# Minibinder design against a bacterial nucleotidyltransferase domain

The target was a bacterial nucleotidyltransferase domain-containing protein, possibly represented here by just one of its domains.

Target sequence: MARKTVLKYSNDPLVRKFREVYLPRIVAAFDPEEVWLFGSRVRGDAMVESDLDAIVVSEAFAGVAWPERMVCVARAADLKNAIEILCYTPEEFRGKREELGIVQAAVEEGRRVHSKRRKNT

Starting binder, 89 residues: MRDYSPLIETFSDPDGRIILFQLFKNFLRLLNIDGSKSRRSFKDILSDPSARREMEELLKEMEQSPLEEDERQMVEFMLQVLRAFRRRQ

The predicted pose of the binder on its target:
């Protein structure tokens, strides 16, 4: 019996649900500069039970304590799935990209699924 | 020091508990703690006085370390969660 535990990003139902259901709610609530997906579900080595990993970058988090940010996002999006969300202001995100750590890794291997400043003119 | 009691009170129902457990996973990830070696869920930690003491001691040691602001806030938050759970006893 082969346990199929690896999901491709393009066919991952949790990724699809995030892009179609949760992301629009997050955009409406926080007007983020950027949203990224990363981790095993983006790399293509996820198990069915793996969390989805996301970064939300928004000025709306300014002055909001770190633990409160995730709560606010989870409530605004009405999250029903295991999604680990890291919430940064644009200034914090810019700094974290320059340091070894989870943000730098996420930018290197992740996918940006939303950008407010990206213009296709 | 920020008082997280109002936020912690929002976790009293089952849906709030799910969010709290996701915050714990976020905490482990943020502090680069290998959760795959610790198979104890946060629910299991809260249920075991010995595990609670160990976690509190770890968090106190982390408070003495150089921490980024997000890390410091999560450590402070987790300490307050553990203390709030003890008070409910």
């Amino acid at each position: 019996m082969a346990r199929k535990t690896v999901l491709k990003y393009s066919n991952d139902p949790l990724v699809r649900k995030f892009r179609e259901v949760y992301l629009p709610r997050i955009v409406a609530a926080f007007d983020p500069e950027e949203v990224w997906l990363f981790g095993s579900r983006v790399r293509g080595d996820a198990m069915v039970e793996s969390d989805l990993d996301a970064i939300v970058v928004s000025e709306a988090f300014a002055g909001v304590a770190w633990p409160e940010r995730m709560v606010c996002v989870a409530r605004a999006a009405d999250l029903k799935n295991a999604i680990e969300i890291l919430c940064y202001t644009p200034e914090e995100f810019r700094g974290k990209r320059e340091e070894l750590g989870i943000v730098q890794a996420a930018v290197e291997e992740g996918r940006r699924v939303h950008s407010k400043r990206r213009k296709n003119t | 020091m920020r008082d997280y009691s109002p936020l912690i009170e929002t976790f009293s129902d089952p849906d709030g508990r799910i969010i709290l457990f996701q915050l714990f996973k976020n905490f482990l990830r943020l502090l680069n703690i290998d959760g795959s070696k610790s198979r104890r869920s946060f629910k299991d930690i809260l249920s075991d006085p010995s595990a609670r003491r160990e976690m509190e001691e770890l968090l106190k040691e982390m408070e003495q370390s150089p921490l980024e602001e997000d890390e410091r806030q999560m450590v402070e938050f987790m300490l307050q969660v553990l203390r709030a759970f003890r008070r409910r006893q």

The site centred on a largely helical, nonpolar ridge formed by target Ala65, Trp66, Pro67, Met70 and Val71. Around it lay the target's acidic patch (Asp51, Asp53 and Glu84), a strand running through Ile85 and Leu86, and a helical flank bearing Glu92 and Lys96.

All structures and effects on binding described here were computed, and none was tested by experiment. In each trial, a script made replacements in the best design so far.

## Charged contacts around the ridge

Trial 1 combined Lys25→Gln with Glu68→Asp. Binder Lys25, in helix 2, had formed a salt bridge with target Asp51, while the binder's loop residue Glu68 had sat near the like charge of target Glu99. The variant was a poorer predicted binder than the starting design and was dropped. Binder Asp68 paired with target Lys96, but Gln25 found no lasting partner. Losing a positive charge beside the acidic patch may have outweighed the new pairing.

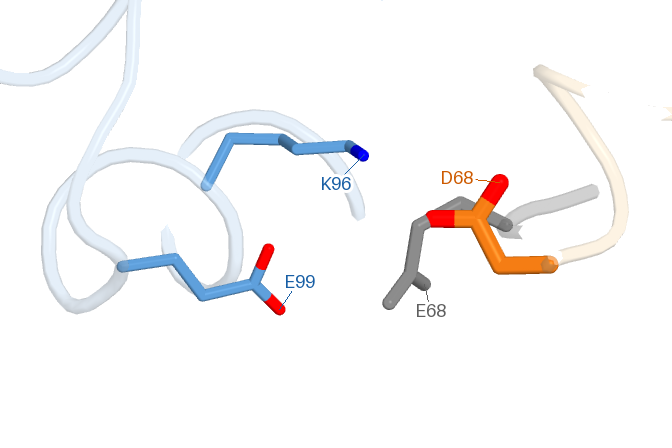
Binder Glu68→Asp, with the old side chain in gray, the new one in orange, and target Lys96 and Glu99 in blue. Dashes in these pictures mark polar contacts in a single prediction; a bond that most other predictions lack is treated as absent in the text.

Trial 2 introduced Tyr4→Ser and Lys25→Glu. Binder Tyr4, in helix 1, had rested against target Ala65 and Pro67, and Lys25 had paired with target Asp51. The modelled interface deteriorated sharply, so the starting design stayed. The variant could not be placed reliably on the target. Plausibly, serine left part of the ridge uncovered while glutamate was repelled by the acidic patch.

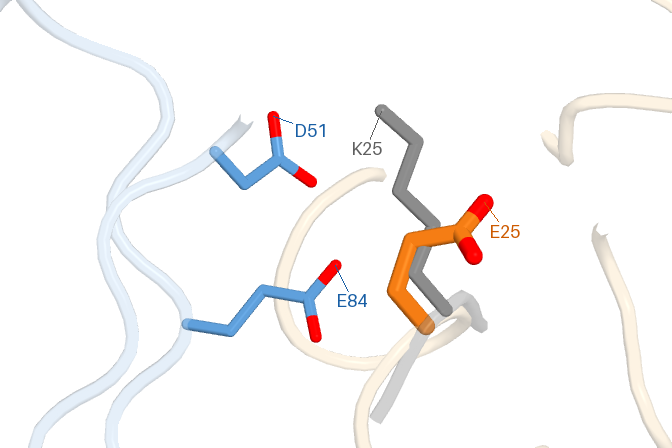
Binder Lys25→Glu beside target Asp51 and Glu84.

Trial 3 paired Ile18→Glu with Asp70→Glu. Binder Ile18, in helix 2, had made no persistent target contact, and Asp70, in helix 5, had leaned on target Trp66. This design was superior by the score, and both replacements were carried forward. Binder Glu70 kept the tryptophan contact and added a salt bridge to target Lys96, while Glu18 had no regular partner at this stage. The extra methylene at position 70 may have helped it span both target residues, although a contribution from Glu18 could not be excluded.

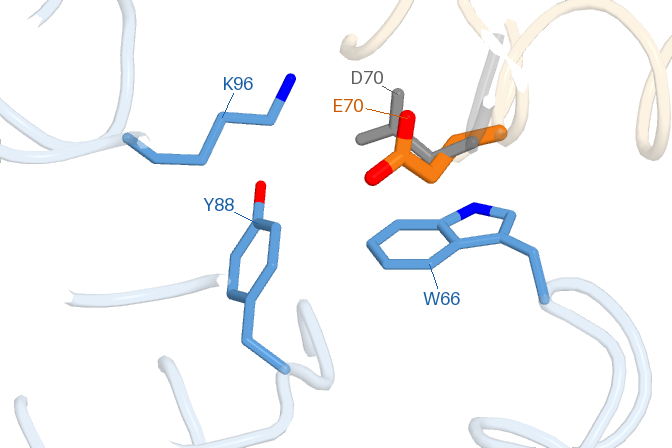
Binder Asp70→Glu with target Trp66, Tyr88 and Lys96.

Trial 4 made Gly16→Ala and Glu70→Asp. Binder Gly16, in helix 2, had only grazed target Arg75, whereas Glu70 had engaged target Trp66 and Lys96. The result was inferior by the score and was set aside. Both new residues kept those contacts. Elsewhere, binder Thr10 gained a hydrogen bond to target Arg75, but binder Asp13 and Asp15 lost salt bridges to target Arg75 and Lys80, respectively. A small shift near the start of helix 2 may have been responsible.

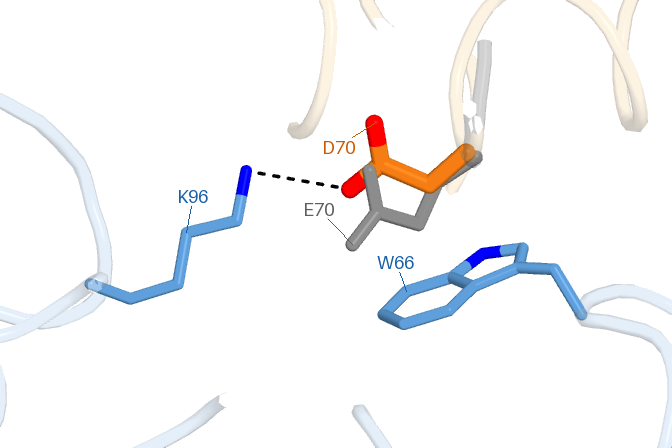
Binder Glu70→Asp next to target Trp66 and Lys96.

## The nonpolar ridge and the adjoining strand

Trial 5 brought in Leu7→Glu and Leu23→Ala. Binder Leu7, in helix 1, had packed against target Pro67, Glu68 and Val71, and binder Leu23, in helix 2, against target Pro67 and Met70. The variant was a far poorer predicted binder and was discarded. No dependable bound arrangement emerged. Placing a charge against the ridge and shortening a neighbouring leucine would both be expected to disrupt nonpolar packing.

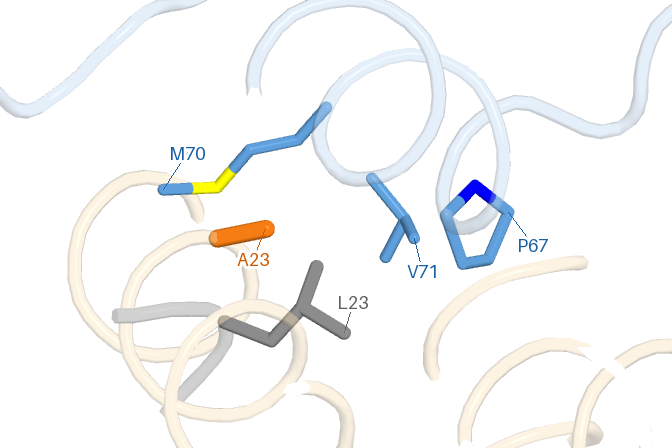
Binder Leu23→Ala with target Pro67, Met70 and Val71.

Trial 6 tested Leu30→Phe with Phe77→Lys. Binder Leu30, in helix 2, had touched target Trp66, and binder Phe77, in helix 5, had covered target Pro67. By the score, the pair was greatly inferior, and neither replacement was kept. The binder's position on the target was again uncertain. Phenylalanine might have crowded the tryptophan, and lysine was probably ill suited to the nonpolar proline ring.

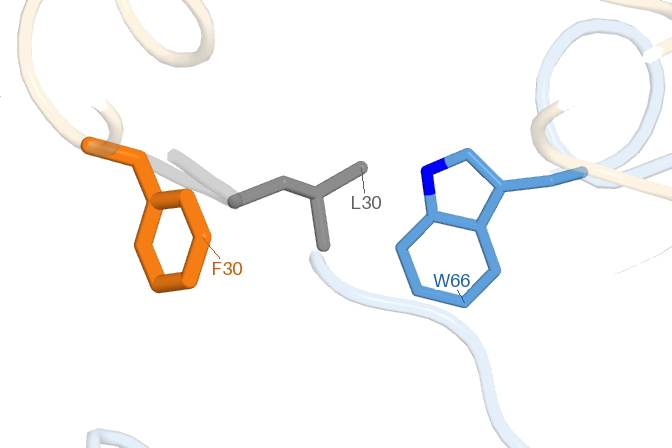
Binder Leu30→Phe near target Trp66, with the variant laid onto the earlier design's pose.

Trial 7 combined Arg2→Ile and Leu79→Ile. Binder Arg2, in the opening loop, had lain against target Ala65, while binder Leu79, in helix 5, had lacked a stable target contact. Predicted binding was about the same, and the best design so far stood. Binder Ile2 only brushed target Ala65, and binder Asn26 picked up a contact with target Met70. The arginine's packing seemed to contribute little.

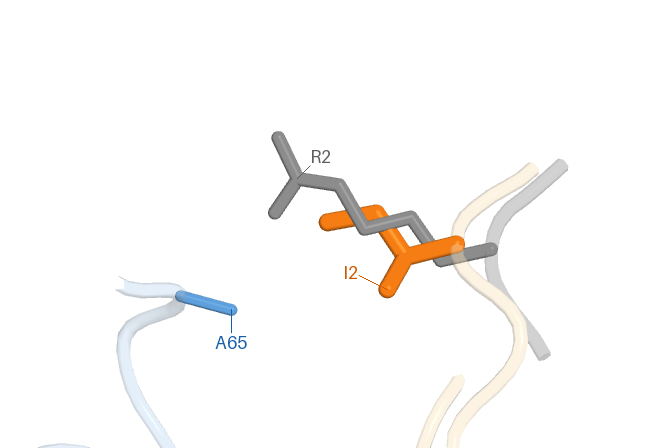
Binder Arg2→Ile beside target Ala65.

Trial 8 made Gln22→Met and Glu68→Ser. Binder Gln22, in helix 2, had contacted target Met70. Binder Glu68 had by now formed a salt bridge with target Lys96, though it remained close to target Glu99. The variant was roughly level by the score and was not adopted. Binder Met22 still met target Met70, while Ser68 had no sustained contact. Removing an attraction and a repulsion together may have had little net effect.

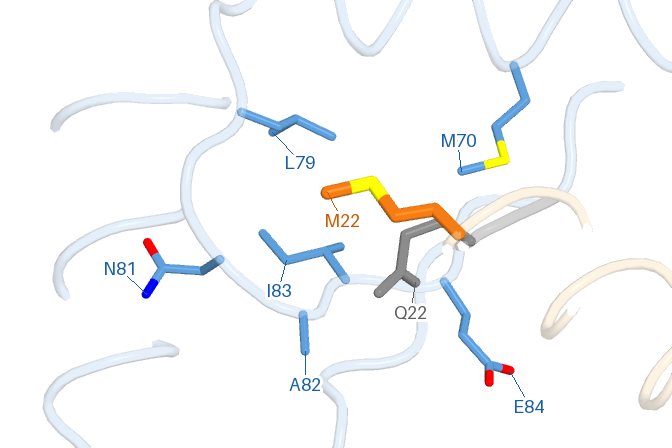
Binder Gln22→Met among target residues including Met70, Leu79 and Asn81.

Trial 9 paired Gln22→Met with Asn26→Gln, also in helix 2. Binder Gln22 had touched target Met70, and binder Asn26 had hydrogen-bonded to target Trp66 and the backbone of target Ile85. The modelled interface improved, and both replacements were retained. Binder Gln26 preserved both hydrogen bonds and added packing against target Trp66 and Leu86, while Met22 reached target Leu79 as well as Met70. Since methionine had brought no gain in trial 8, the longer amide was the likelier cause, but the two may have worked together.

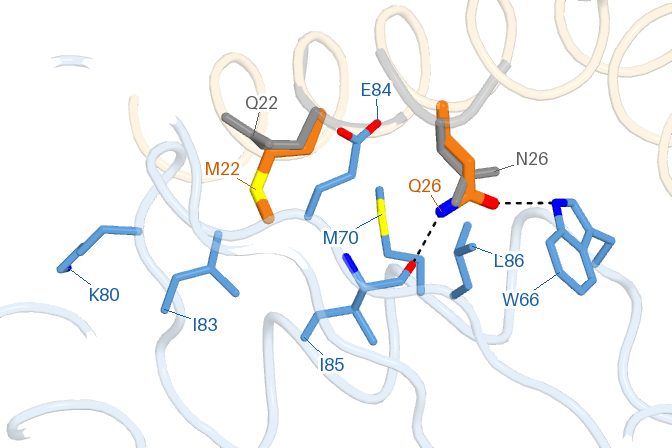
Binder Asn26→Gln and Gln22→Met with target residues including Trp66, Met70, Ile85 and Leu86.

Trial 10 introduced Tyr4→Phe and Gln73→Leu. Binder Tyr4 had covered target Ala65 and Pro67. Binder Gln73, in helix 5, had packed against target Ala65 and Trp66 and hydrogen-bonded to the latter's backbone. This gave a much poorer predicted binder, which was dropped. Binder Phe4 kept the tyrosine's contacts, but Leu73 touched only target Ala65, and binder Gln26 also lost its hydrogen bond to target Trp66. Leucine's inability to bond to the backbone through its side chain was a likely cause, though the missing tyrosine hydroxyl could also have mattered.

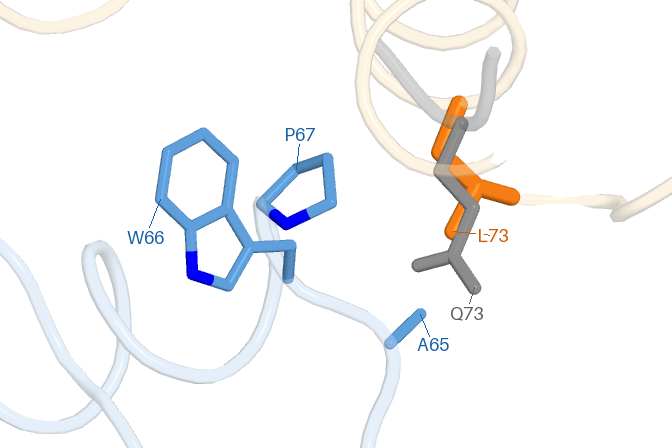
Binder Gln73→Leu with target Ala65, Trp66 and Pro67.

## The acidic patch and the helical flank

Trial 11 tested Lys25→Arg with Arg39→Lys. Binder Lys25 had paired with target Asp51, and binder Arg39, in helix 3, had made no regular target contact. Although both charges were conserved, the modelled interface deteriorated greatly, and the variant was rejected. Binder Arg25 kept the salt bridge, but packing shifted: binder Ile19, Met22 and Leu23 lost contacts with target Val71, Met70 and Pro67, respectively, while binder Phe11, Gln26 and Phe27 gained others. The bulkier arginine may have changed how helix 2 sat on the ridge.

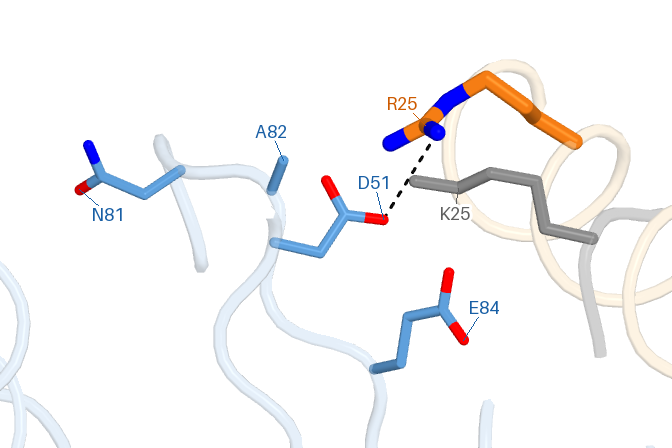
Binder Lys25→Arg near target Asp51, Asn81, Ala82 and Glu84.

Trial 12 combined Leu30→Tyr and Glu70→Asp. Both original binder residues had rested on target Trp66, and Glu70 had also paired with target Lys96. The design was far inferior by the score and went no further. Binder Asp70 held both contacts, but Tyr30 left the tryptophan to hydrogen-bond with target Lys96 and touch target Ile102. Helix 2 lost the same ridge contacts as in trial 11. Together with trial 6, this suggested that position 30 had little room for an aromatic ring, though neither trial tested that alone.

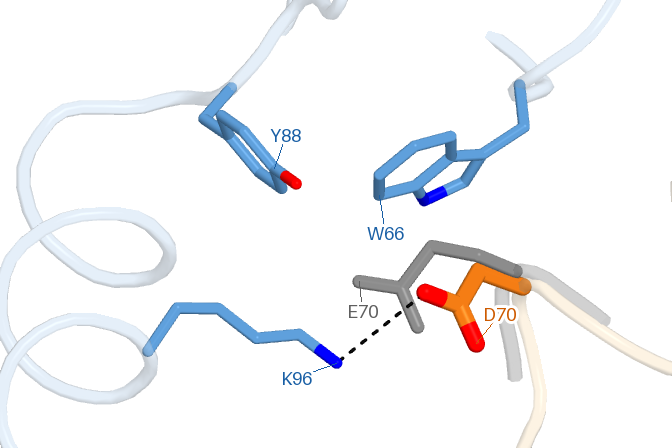
Binder Glu70→Asp with target Trp66, Tyr88 and Lys96.

Trial 13 made Asp44→Asn in helix 3 and Glu69→Arg in helix 5. Neither original binder residue had contacted the target consistently. A better predicted binder resulted, and both replacements were carried forward. Binder Arg69 formed a salt bridge with target Glu92, Asn44 had no partner, and binder Met74 lost its packing against target Trp66 and Pro67. Reversing the charge opposite an acidic target residue was the most plausible source of the gain, although it was not isolated.

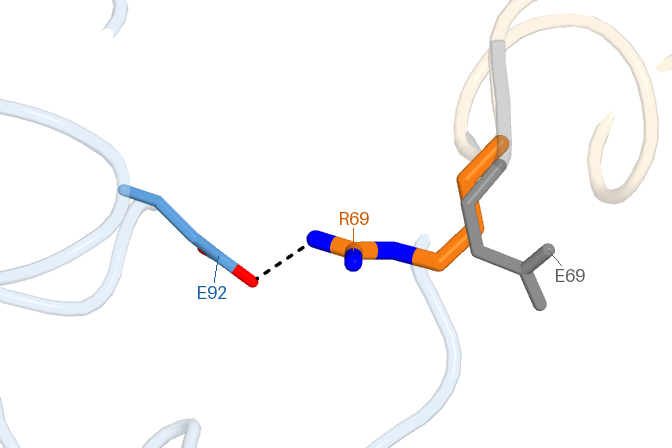
Binder Glu69→Arg beside target Glu92.

## The rim and the surroundings of target Trp66

Trial 14 introduced Asp15→Gly in helix 2 and Asp34→Pro in a loop. In the best design so far, neither binder aspartate had held a lasting target contact. Predicted binding hardly moved, and the replacements were not kept. Neither new residue engaged the target, although binder Pro14 gained a backbone hydrogen bond with target Arg75. These side chains appeared to matter little to the interface.

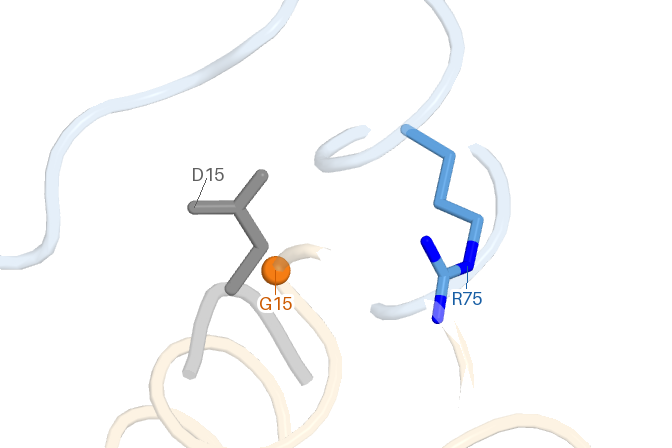
Binder Asp15→Gly near target Arg75.

Trial 15 paired Phe11→Leu with Phe21→Leu. Binder Phe11, in helix 1, had pressed against target Val71, and binder Phe21, in helix 2, had skimmed target Asn81. The variant was comparable by the score, so the best design so far remained. Both leucines reproduced the old contacts. Binder Asp13 gained a salt bridge with target Arg75, while binder Asp15 came near the like charge of target Asp78. A smaller nonpolar side chain apparently sufficed at both positions.

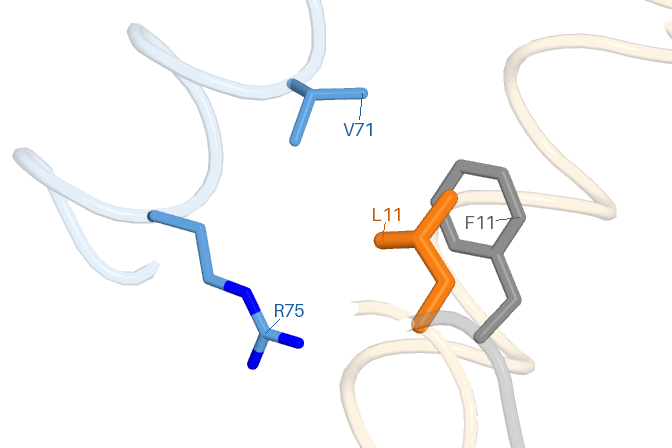
Binder Phe11→Leu with target Val71 and Arg75.

Trial 16 tested Arg2→His and Glu70→Trp. Binder Arg2 had touched target Ala65 and paired with target Glu68, while binder Glu70 had engaged target Trp66 and Lys96. Predicted binding was essentially unchanged, and neither replacement was adopted. Binder His2 hydrogen-bonded to target Glu68. Binder Trp70 lay against target Trp66 without the salt bridge, and binder Met74 regained its ridge contacts. Added nonpolar packing may have offset the lost charge pairs.

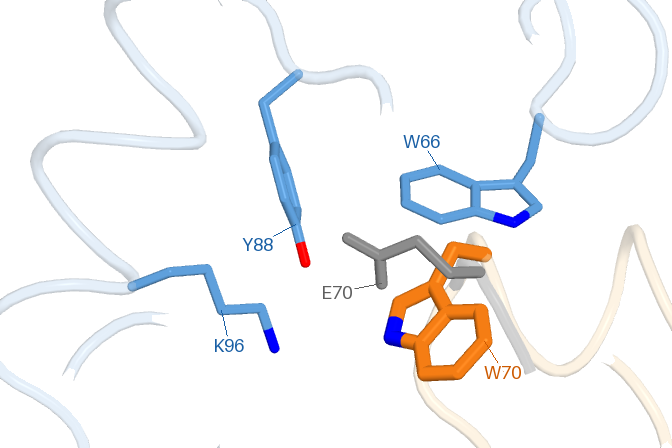
Binder Glu70→Trp among target Trp66, Tyr88 and Lys96.

Trial 17 combined Gln26→Tyr with Arg29→Leu in helix 2. Binder Gln26 had hydrogen-bonded to target Trp66 and the Ile85 backbone while packing against Trp66 and Leu86. Binder Arg29 had formed salt bridges with target Asp53 and Glu84 and touched target Ile102. The modelled interface deteriorated, and the pair was discarded. Binder Tyr26 lay against target Trp66, Met70 and Leu86, and Leu29 still reached target Ile102. That packing probably could not make up for the missing hydrogen bonds and salt bridges.

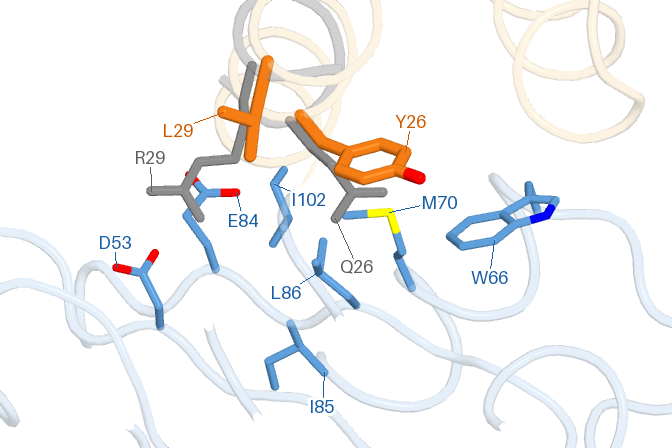
Binder Gln26→Tyr and Arg29→Leu with target Asp53, Trp66, Met70, Glu84, Ile85, Leu86 and Ile102.

## The interface as a whole

The best design overall came from trial 13 and carried Ile18→Glu, Gln22→Met, Asn26→Gln, Asp44→Asn, Glu69→Arg and Asp70→Glu. It was a far better predicted binder than the starting design, and its interface was modelled with confidence.

Final binder: MRDYSPLIETFSDPDGREILFMLFKQFLRLLNIDGSKSRRSFKNILSDPSARREMEELLKEMEQSPLEREERQMVEFMLQVLRAFRRRQ

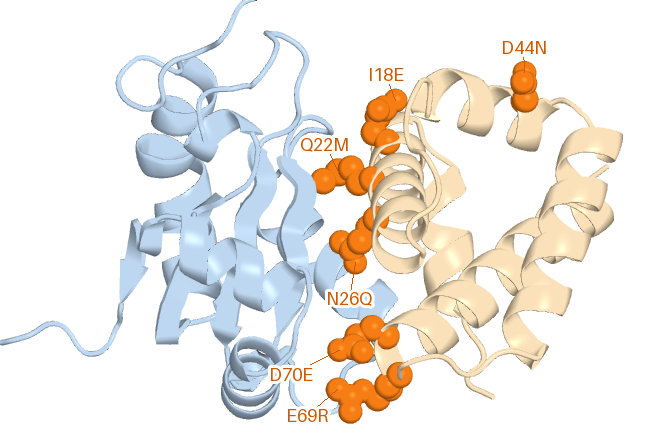
The final complex, with the target in pale blue, the binder in pale orange, and side chains that differ from the start as orange spheres.

The predictions favored nonpolar cover for the target's ridge, supplied by binder Tyr4, Leu7, Ile19, Met22, Leu23, Leu30 and Phe77, with phenylalanine or leucine at position 11. Within that cover they favored glutamines at binder positions 26 and 73, which could pack against target Trp66 while hydrogen-bonding to the target's backbone.

Around the ridge, they favored complementary charges: binder Lys25 and Arg29 facing the acidic patch, and binder Arg69 facing target Glu92. At binder position 70, designs with glutamate or tryptophan fared better than those with aspartate. Binder positions 2, 15, 21, 34 and 79 tolerated the replacements tried.

Because replacements came in pairs, the features to avoid remained inferences. The predictions disfavored designs that put charges at binder positions 7 or 77, small side chains at 4 or 23, or aromatic rings at 30, as well as those that gave up the polar contacts at 26, 29 or 73. At position 25 they favored lysine over every alternative tried, including the equally charged arginine.